# Tuning a minibinder against an SprT-like domain-containing protein

The starting design is a helical minibinder of 77 residues that rests against its target, an SprT-like domain-containing protein, mainly through a loop and its third helix. Every structure and binding outcome here comes from computation, not experiment.

Target sequence: MSRSDPDFSGRSVLWLDQGWQPAYIGFCPSKKAWRREMKRLGVTGQDYPDAPGNTSTYESKGKFCIIVSLNEKAASAEGATDLQVAGLLCHEAVHVWQFVKKNMGVFGDVDWETEAYSVQSIFQNIYGAHLDVQKHRAKGT

Starting design: NIYEELEKMSDEKLEEILKILKKRIDELAKISAKFKKKYYTGEDEETEKEFDAKNEKNVLTFLYNIVAKFKKERAKQ

In the binder's loop, Tyr39 nestles among the target's Phe8, Leu14, Leu16, Ala129 and Asp132, while its neighbour Tyr40 lies along target Trp15. The third helix sets Phe51 against target Trp15, Leu16 and Tyr24, and Phe62 against target Trp20. Salt bridges flank these contacts, and the binder's first helix touches target Phe107 through Ile2.

Each round makes one mutation in the reference, the best design so far. Only a mutation that improves predicted binding is carried forward.

## The polar flank, the loop and the first helix

Round 1. Think of glutamate in place of Asp52 as a neutral mutation for predicted binding. The longer acid keeps the salt bridge to target Lys63 and still leans on target Tyr24, though it no longer hydrogen-bonds to it. Keeping the charge may matter more than keeping that bond.

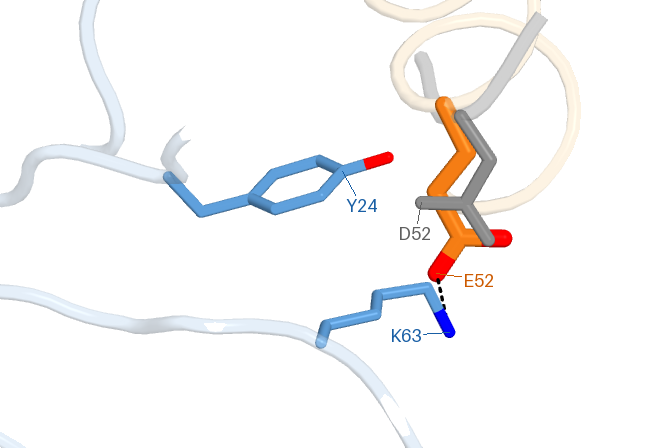
Glutamate (orange) in place of Asp52 (gray), with target Tyr24 and Lys63 (blue). Throughout, dashed lines are the polar contacts of just the one model drawn; the description keeps to bonds found in a majority of the models.

Round 2. If histidine goes in place of Tyr40, predicted binding stays flat. The binder shifts, but the new ring still rests on target Trp15 and the backbone hydrogen bond to that residue survives. Another flat ring can apparently do this job.

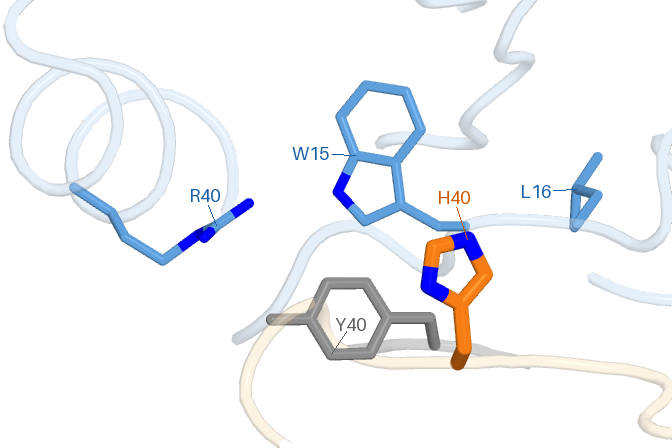
Histidine in place of Tyr40, with target Trp15, Leu16 and Arg40.

Round 3 puts glycine in place of Lys37, and the computed effect on binding is neutral. The lysine only grazes target Ser4 and glycine makes no lasting contact, so there seems little to lose.

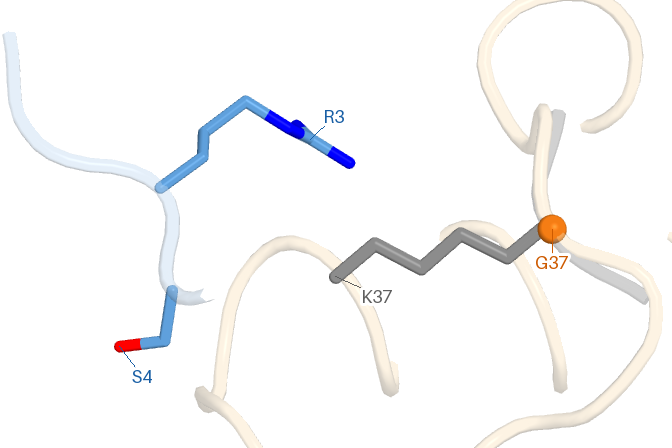
Glycine in place of Lys37, with target Arg3 and Ser4.

Round 4. With valine in place of Tyr3, the binder is predicted to hold the target just as tightly. Neither side chain engages the target steadily from this spot on the first helix.

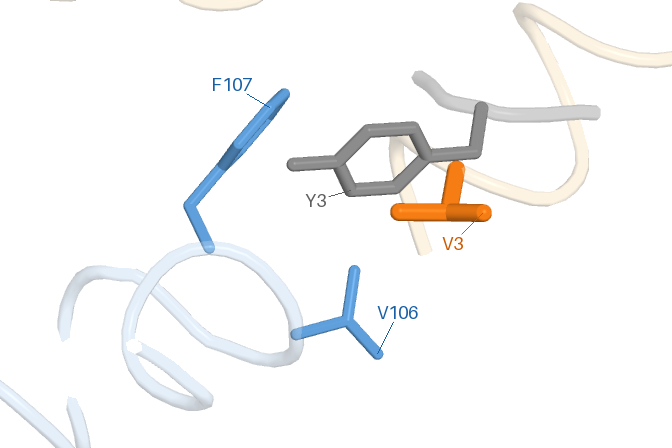
Valine in place of Tyr3, with target Val106 and Phe107.

Round 5. Think of glutamate in place of Tyr40 as a large downgrade to predicted binding. No reliable bound arrangement emerges, so there are no new contacts to read. A flexible acid is plausibly a poor cover for target Trp15, where tyrosine and histidine both offer a ring.

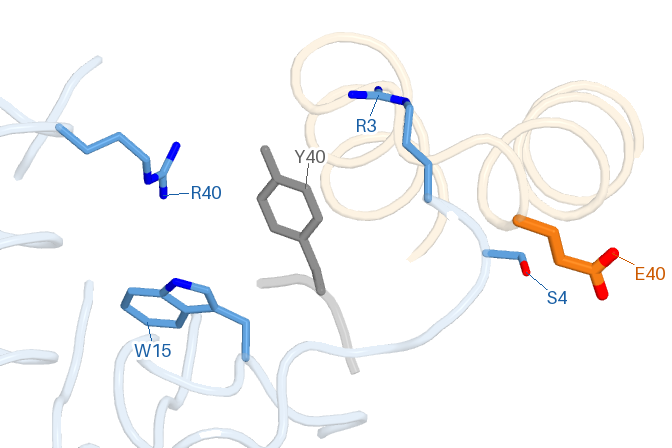
Glutamate in place of Tyr40, overlaid on the reference pose, with target Arg3, Ser4, Trp15 and Arg40.

## Around target Asp17 and the target's N-terminus

Round 6. If leucine goes in place of Asn58, binding is expected to go down. The asparagine brushes target Asp17 and Gly19. Leucine settles against target Gly19 and Trp20, but binder Phe62 loses Trp20 and binder Ile2 loses target Phe107. A local gain in packing can come with losses elsewhere.

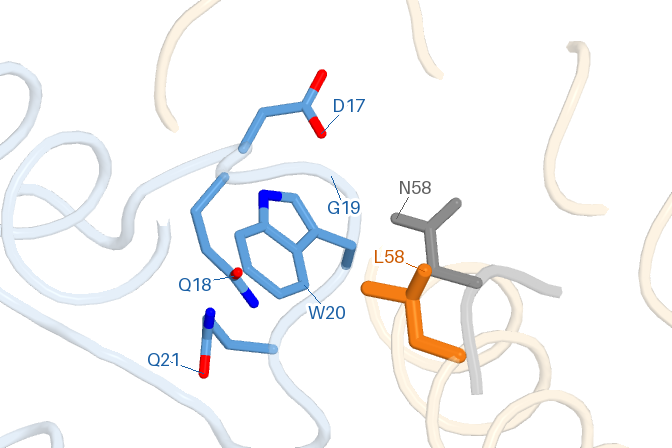
Leucine in place of Asn58, with the target loop from Asp17 to Gln21.

Round 7 puts aspartate in place of Glu43, with a neutral effect on modelled binding. The glutamate has no steady partner, and the shorter acid only skims target Arg3 and Ser4. Contacts gained and lost elsewhere appear to balance.

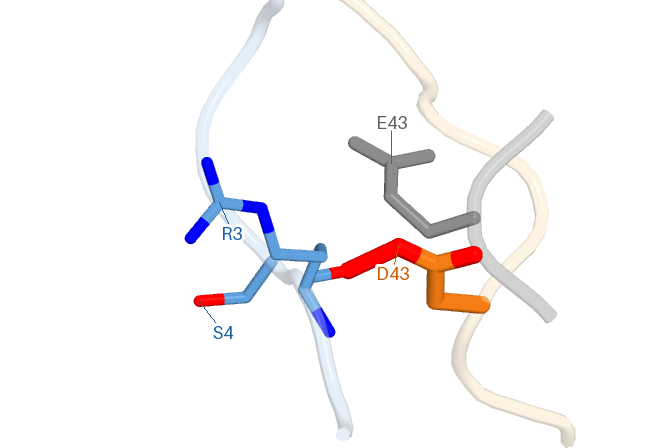
Aspartate in place of Glu43, with target Arg3 and Ser4.

Round 8. With arginine in place of Lys54, the binder is predicted to bind far less tightly. The lysine forms a salt bridge with target Asp17, whereas the variant cannot be placed with confidence. Both residues are positive, so arginine's broader head may fit badly, though no contacts are available to confirm this.

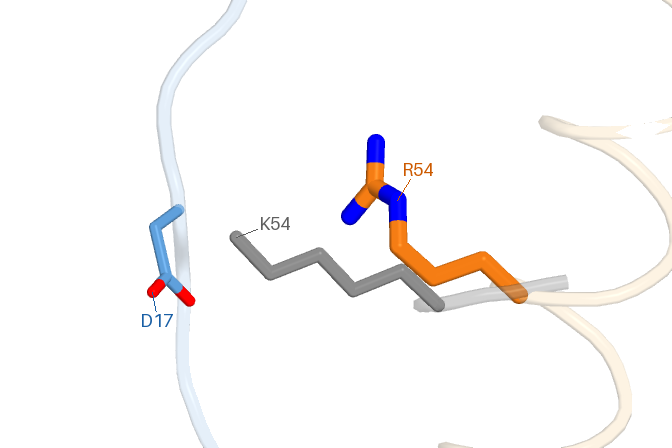
Arginine in place of Lys54, overlaid on the reference pose, with target Asp17.

## The pocket beside target Asp132, and the first helix

Round 9. Think of aspartate in place of Tyr39 as a large downgrade to computed binding. The tyrosine fills a mostly hydrophobic pocket and hydrogen-bonds to target Asp132 and the backbone of Ala129. The variant has no dependable pose. A likely reason is that it both empties the pocket and brings a negative charge near Asp132.

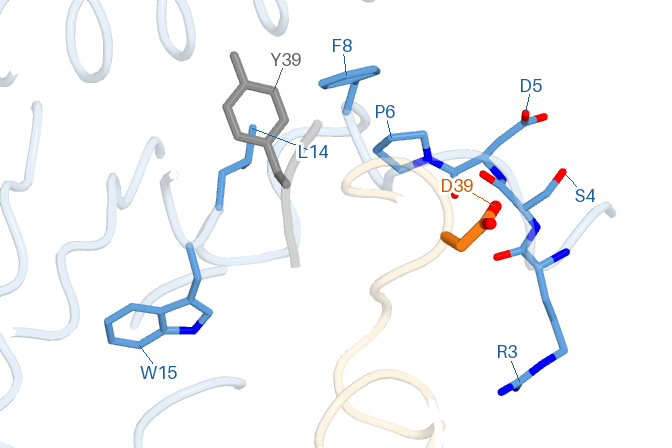
Aspartate in place of Tyr39, overlaid on the reference pose, with target residues including Phe8, Leu14 and Trp15.

Round 10. If phenylalanine goes in place of Tyr3, predicted binding stays level. Like tyrosine and valine here, it makes no persistent contact with the target.

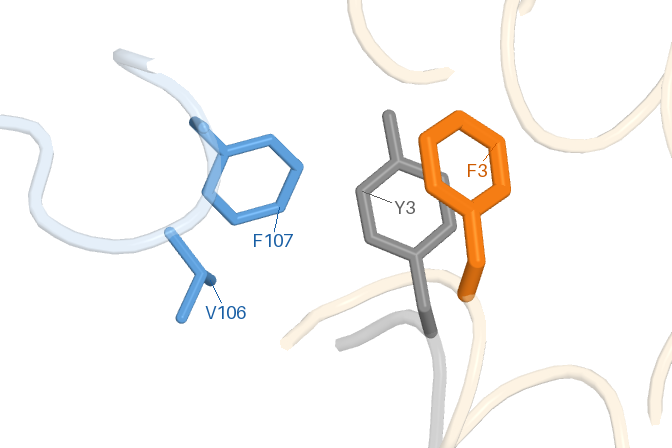
Phenylalanine in place of Tyr3, with target Val106 and Phe107.

Round 11 puts lysine in place of Tyr39, and the predicted effect on binding is neutral. The pose shifts, and the lysine takes over the salt bridge to target Asp132 from binder Lys38 while making a backbone hydrogen bond to target Asp17. Binder Tyr40 gives up its backbone bond to target Trp15 and moves onto target Pro6, Phe8 and Leu14. A complementary charge and a stand-in ring seem to make up for the lost tyrosine.

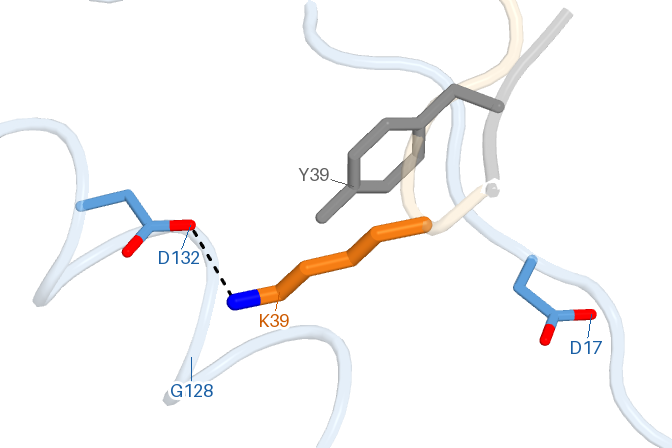
Lysine in place of Tyr39, with the reference overlaid on the new pose beside target Asp17, Gly128 and Asp132.

Round 12. With leucine in place of Lys38, the modelled binder holds the target less tightly. A backbone hydrogen bond to target Asp17 appears, but the salt bridge to target Asp132 goes, and binder Phe62 comes off target Trp20. This time no other lysine takes over the bridge, which may account for the cost.

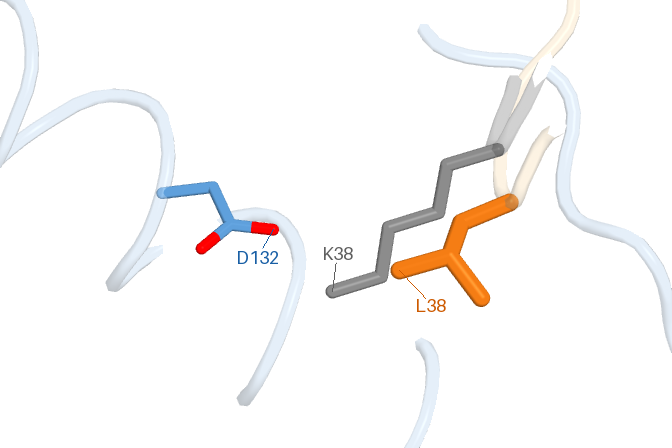
Leucine in place of Lys38, with target Asp132.

Round 13. Think of histidine in place of Lys37 as a downgrade to predicted binding. Where lysine hardly reaches the target, the ring presses on target Pro6. Meanwhile binder Thr41 loses its backbone hydrogen bond to target Arg36, and binder Ile2 leaves target Phe107. Since glycine is tolerated, the ring's bulk is a likelier cause than the missing charge.

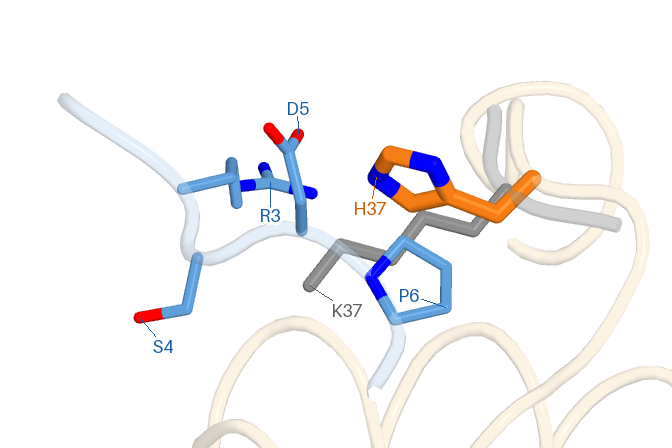
Histidine in place of Lys37, with target Arg3, Ser4, Asp5 and Pro6.

## The third helix along target Trp15 to Tyr24

Round 14. If tyrosine goes in place of Val59, binding is predicted to go up. Valine only just reaches target Trp20, Gln21 and Pro22, whereas tyrosine lies against Trp20 and Pro22. Aromatic rings pair well with both tryptophan and proline, and the larger side chain probably fills a gap. Binder Phe51 also gains contact with target Asp17, and binder Phe62 with target Thr114. This variant replaces the starting design as the reference.

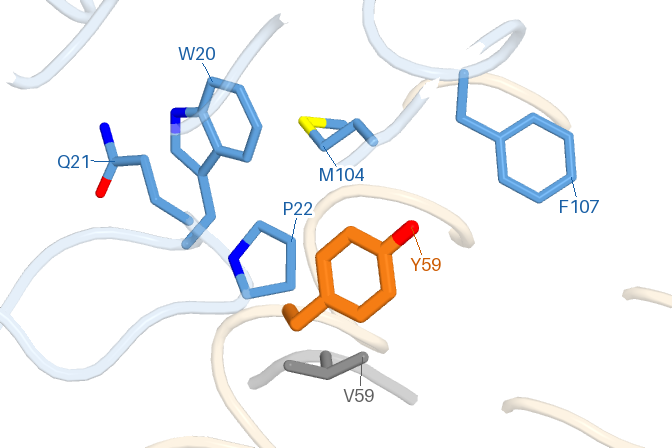
Tyrosine in place of Val59, with target Trp20, Gln21, Pro22, Met104 and Phe107.

Round 15 puts asparagine in place of Phe51, and the effect is unfavorable for computed binding. The phenylalanine spans target Trp15, Leu16, Asp17 and Tyr24, while asparagine merely grazes Tyr24. Binder Tyr59 also slips off target Trp20, and salt bridges to target Arg3 and Arg40 disappear. A small polar group seems unable to cover this largely hydrophobic patch.

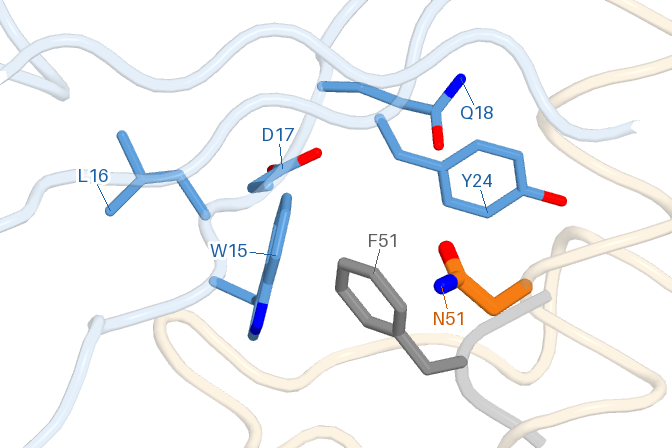
Asparagine in place of Phe51, with target Trp15, Leu16, Asp17, Gln18 and Tyr24.

Round 16. With lysine in place of Asn55, the binder is predicted to bind more tightly. Like the asparagine in the reference, lysine hydrogen-bonds to the backbone of target Ala23 and rests on target Tyr24, while binder Glu48 loses its salt bridge to target Arg40. These contacts do not explain the gain. Lys55 joins Tyr59 in the new reference.

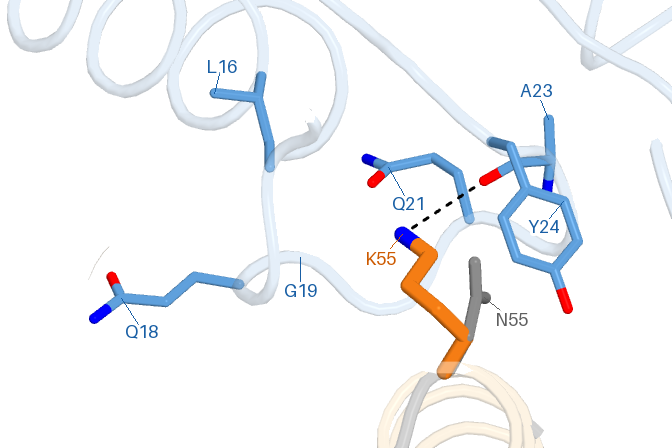
Lysine in place of Asn55, with target residues including Gln21, Ala23 and Tyr24.

Round 17. Think of methionine in place of Asn58 as a downgrade to expected binding. In this reference, the asparagine hydrogen-bonds to the backbone of target Asp17 and Gly19. Methionine lies along target Asp17, Gln18 and Gly19 without those bonds, and the return of binder Glu48's bridge to target Arg40 does not compensate. Together with the leucine result, this suggests that the target's backbone here prefers a small polar partner.

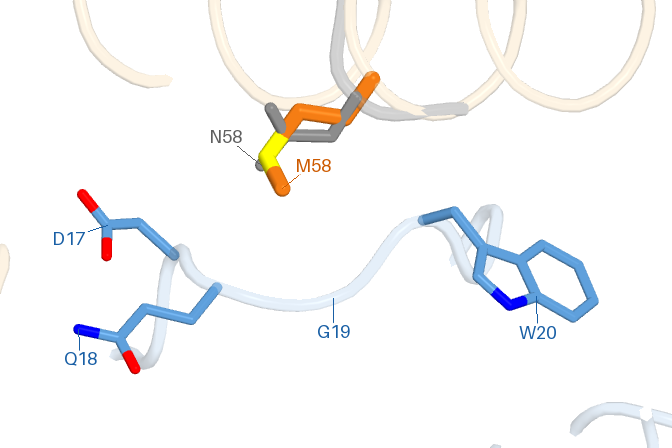
Methionine in place of Asn58, with target Asp17, Gln18, Gly19 and Trp20.

## The whole interface

The best design carries tyrosine in place of Val59 and lysine in place of Asn55. Its predicted binding is far better than that of the starting design, and its interface is modelled with confidence.

Final design: NIYEELEKMSDEKLEEILKILKKRIDELAKISAKFKKKYYTGEDEETEKEFDAKKEKNYLTFLYNIVAKFKKERAKQ

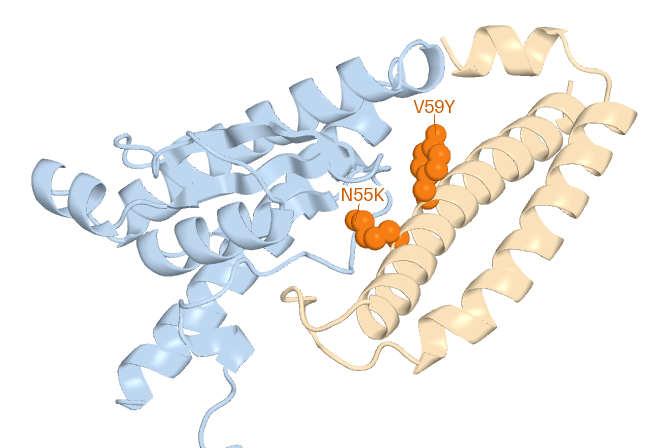
The final complex, with the target in pale blue, the binder in pale orange, and binder Tyr59 and Lys55 as orange spheres.

The predictions favor a binder that covers the target's hydrophobic patches with rings. On the third helix, that means Phe51 against target Trp15, Leu16 and Tyr24, and Tyr59 against target Trp20 and Pro22. In the loop, position 40 takes tyrosine or histidine beside target Trp15. Binder Tyr39 fills the pocket at target Phe8 and Leu14, and lysine matches it in a shifted pose where the neighbouring ring steps in.

Around those rings, the predictions favor particular polar residues: Lys38 for target Asp132, Lys54 for target Asp17, Lys55 beside target Ala23 and Tyr24, and Asn58 for the backbone of target Asp17 and Gly19. Either acid at binder position 52 suits target Lys63, and positions 3 and 43 are indifferent to the mutations tried.

They disfavor an acid at binder position 39 or 40, a hydrophobic side chain at 38 or 58, a small polar one at 51, and histidine at 37. Even a swap that keeps the charge needs checking, as the large predicted loss with arginine at 54 shows.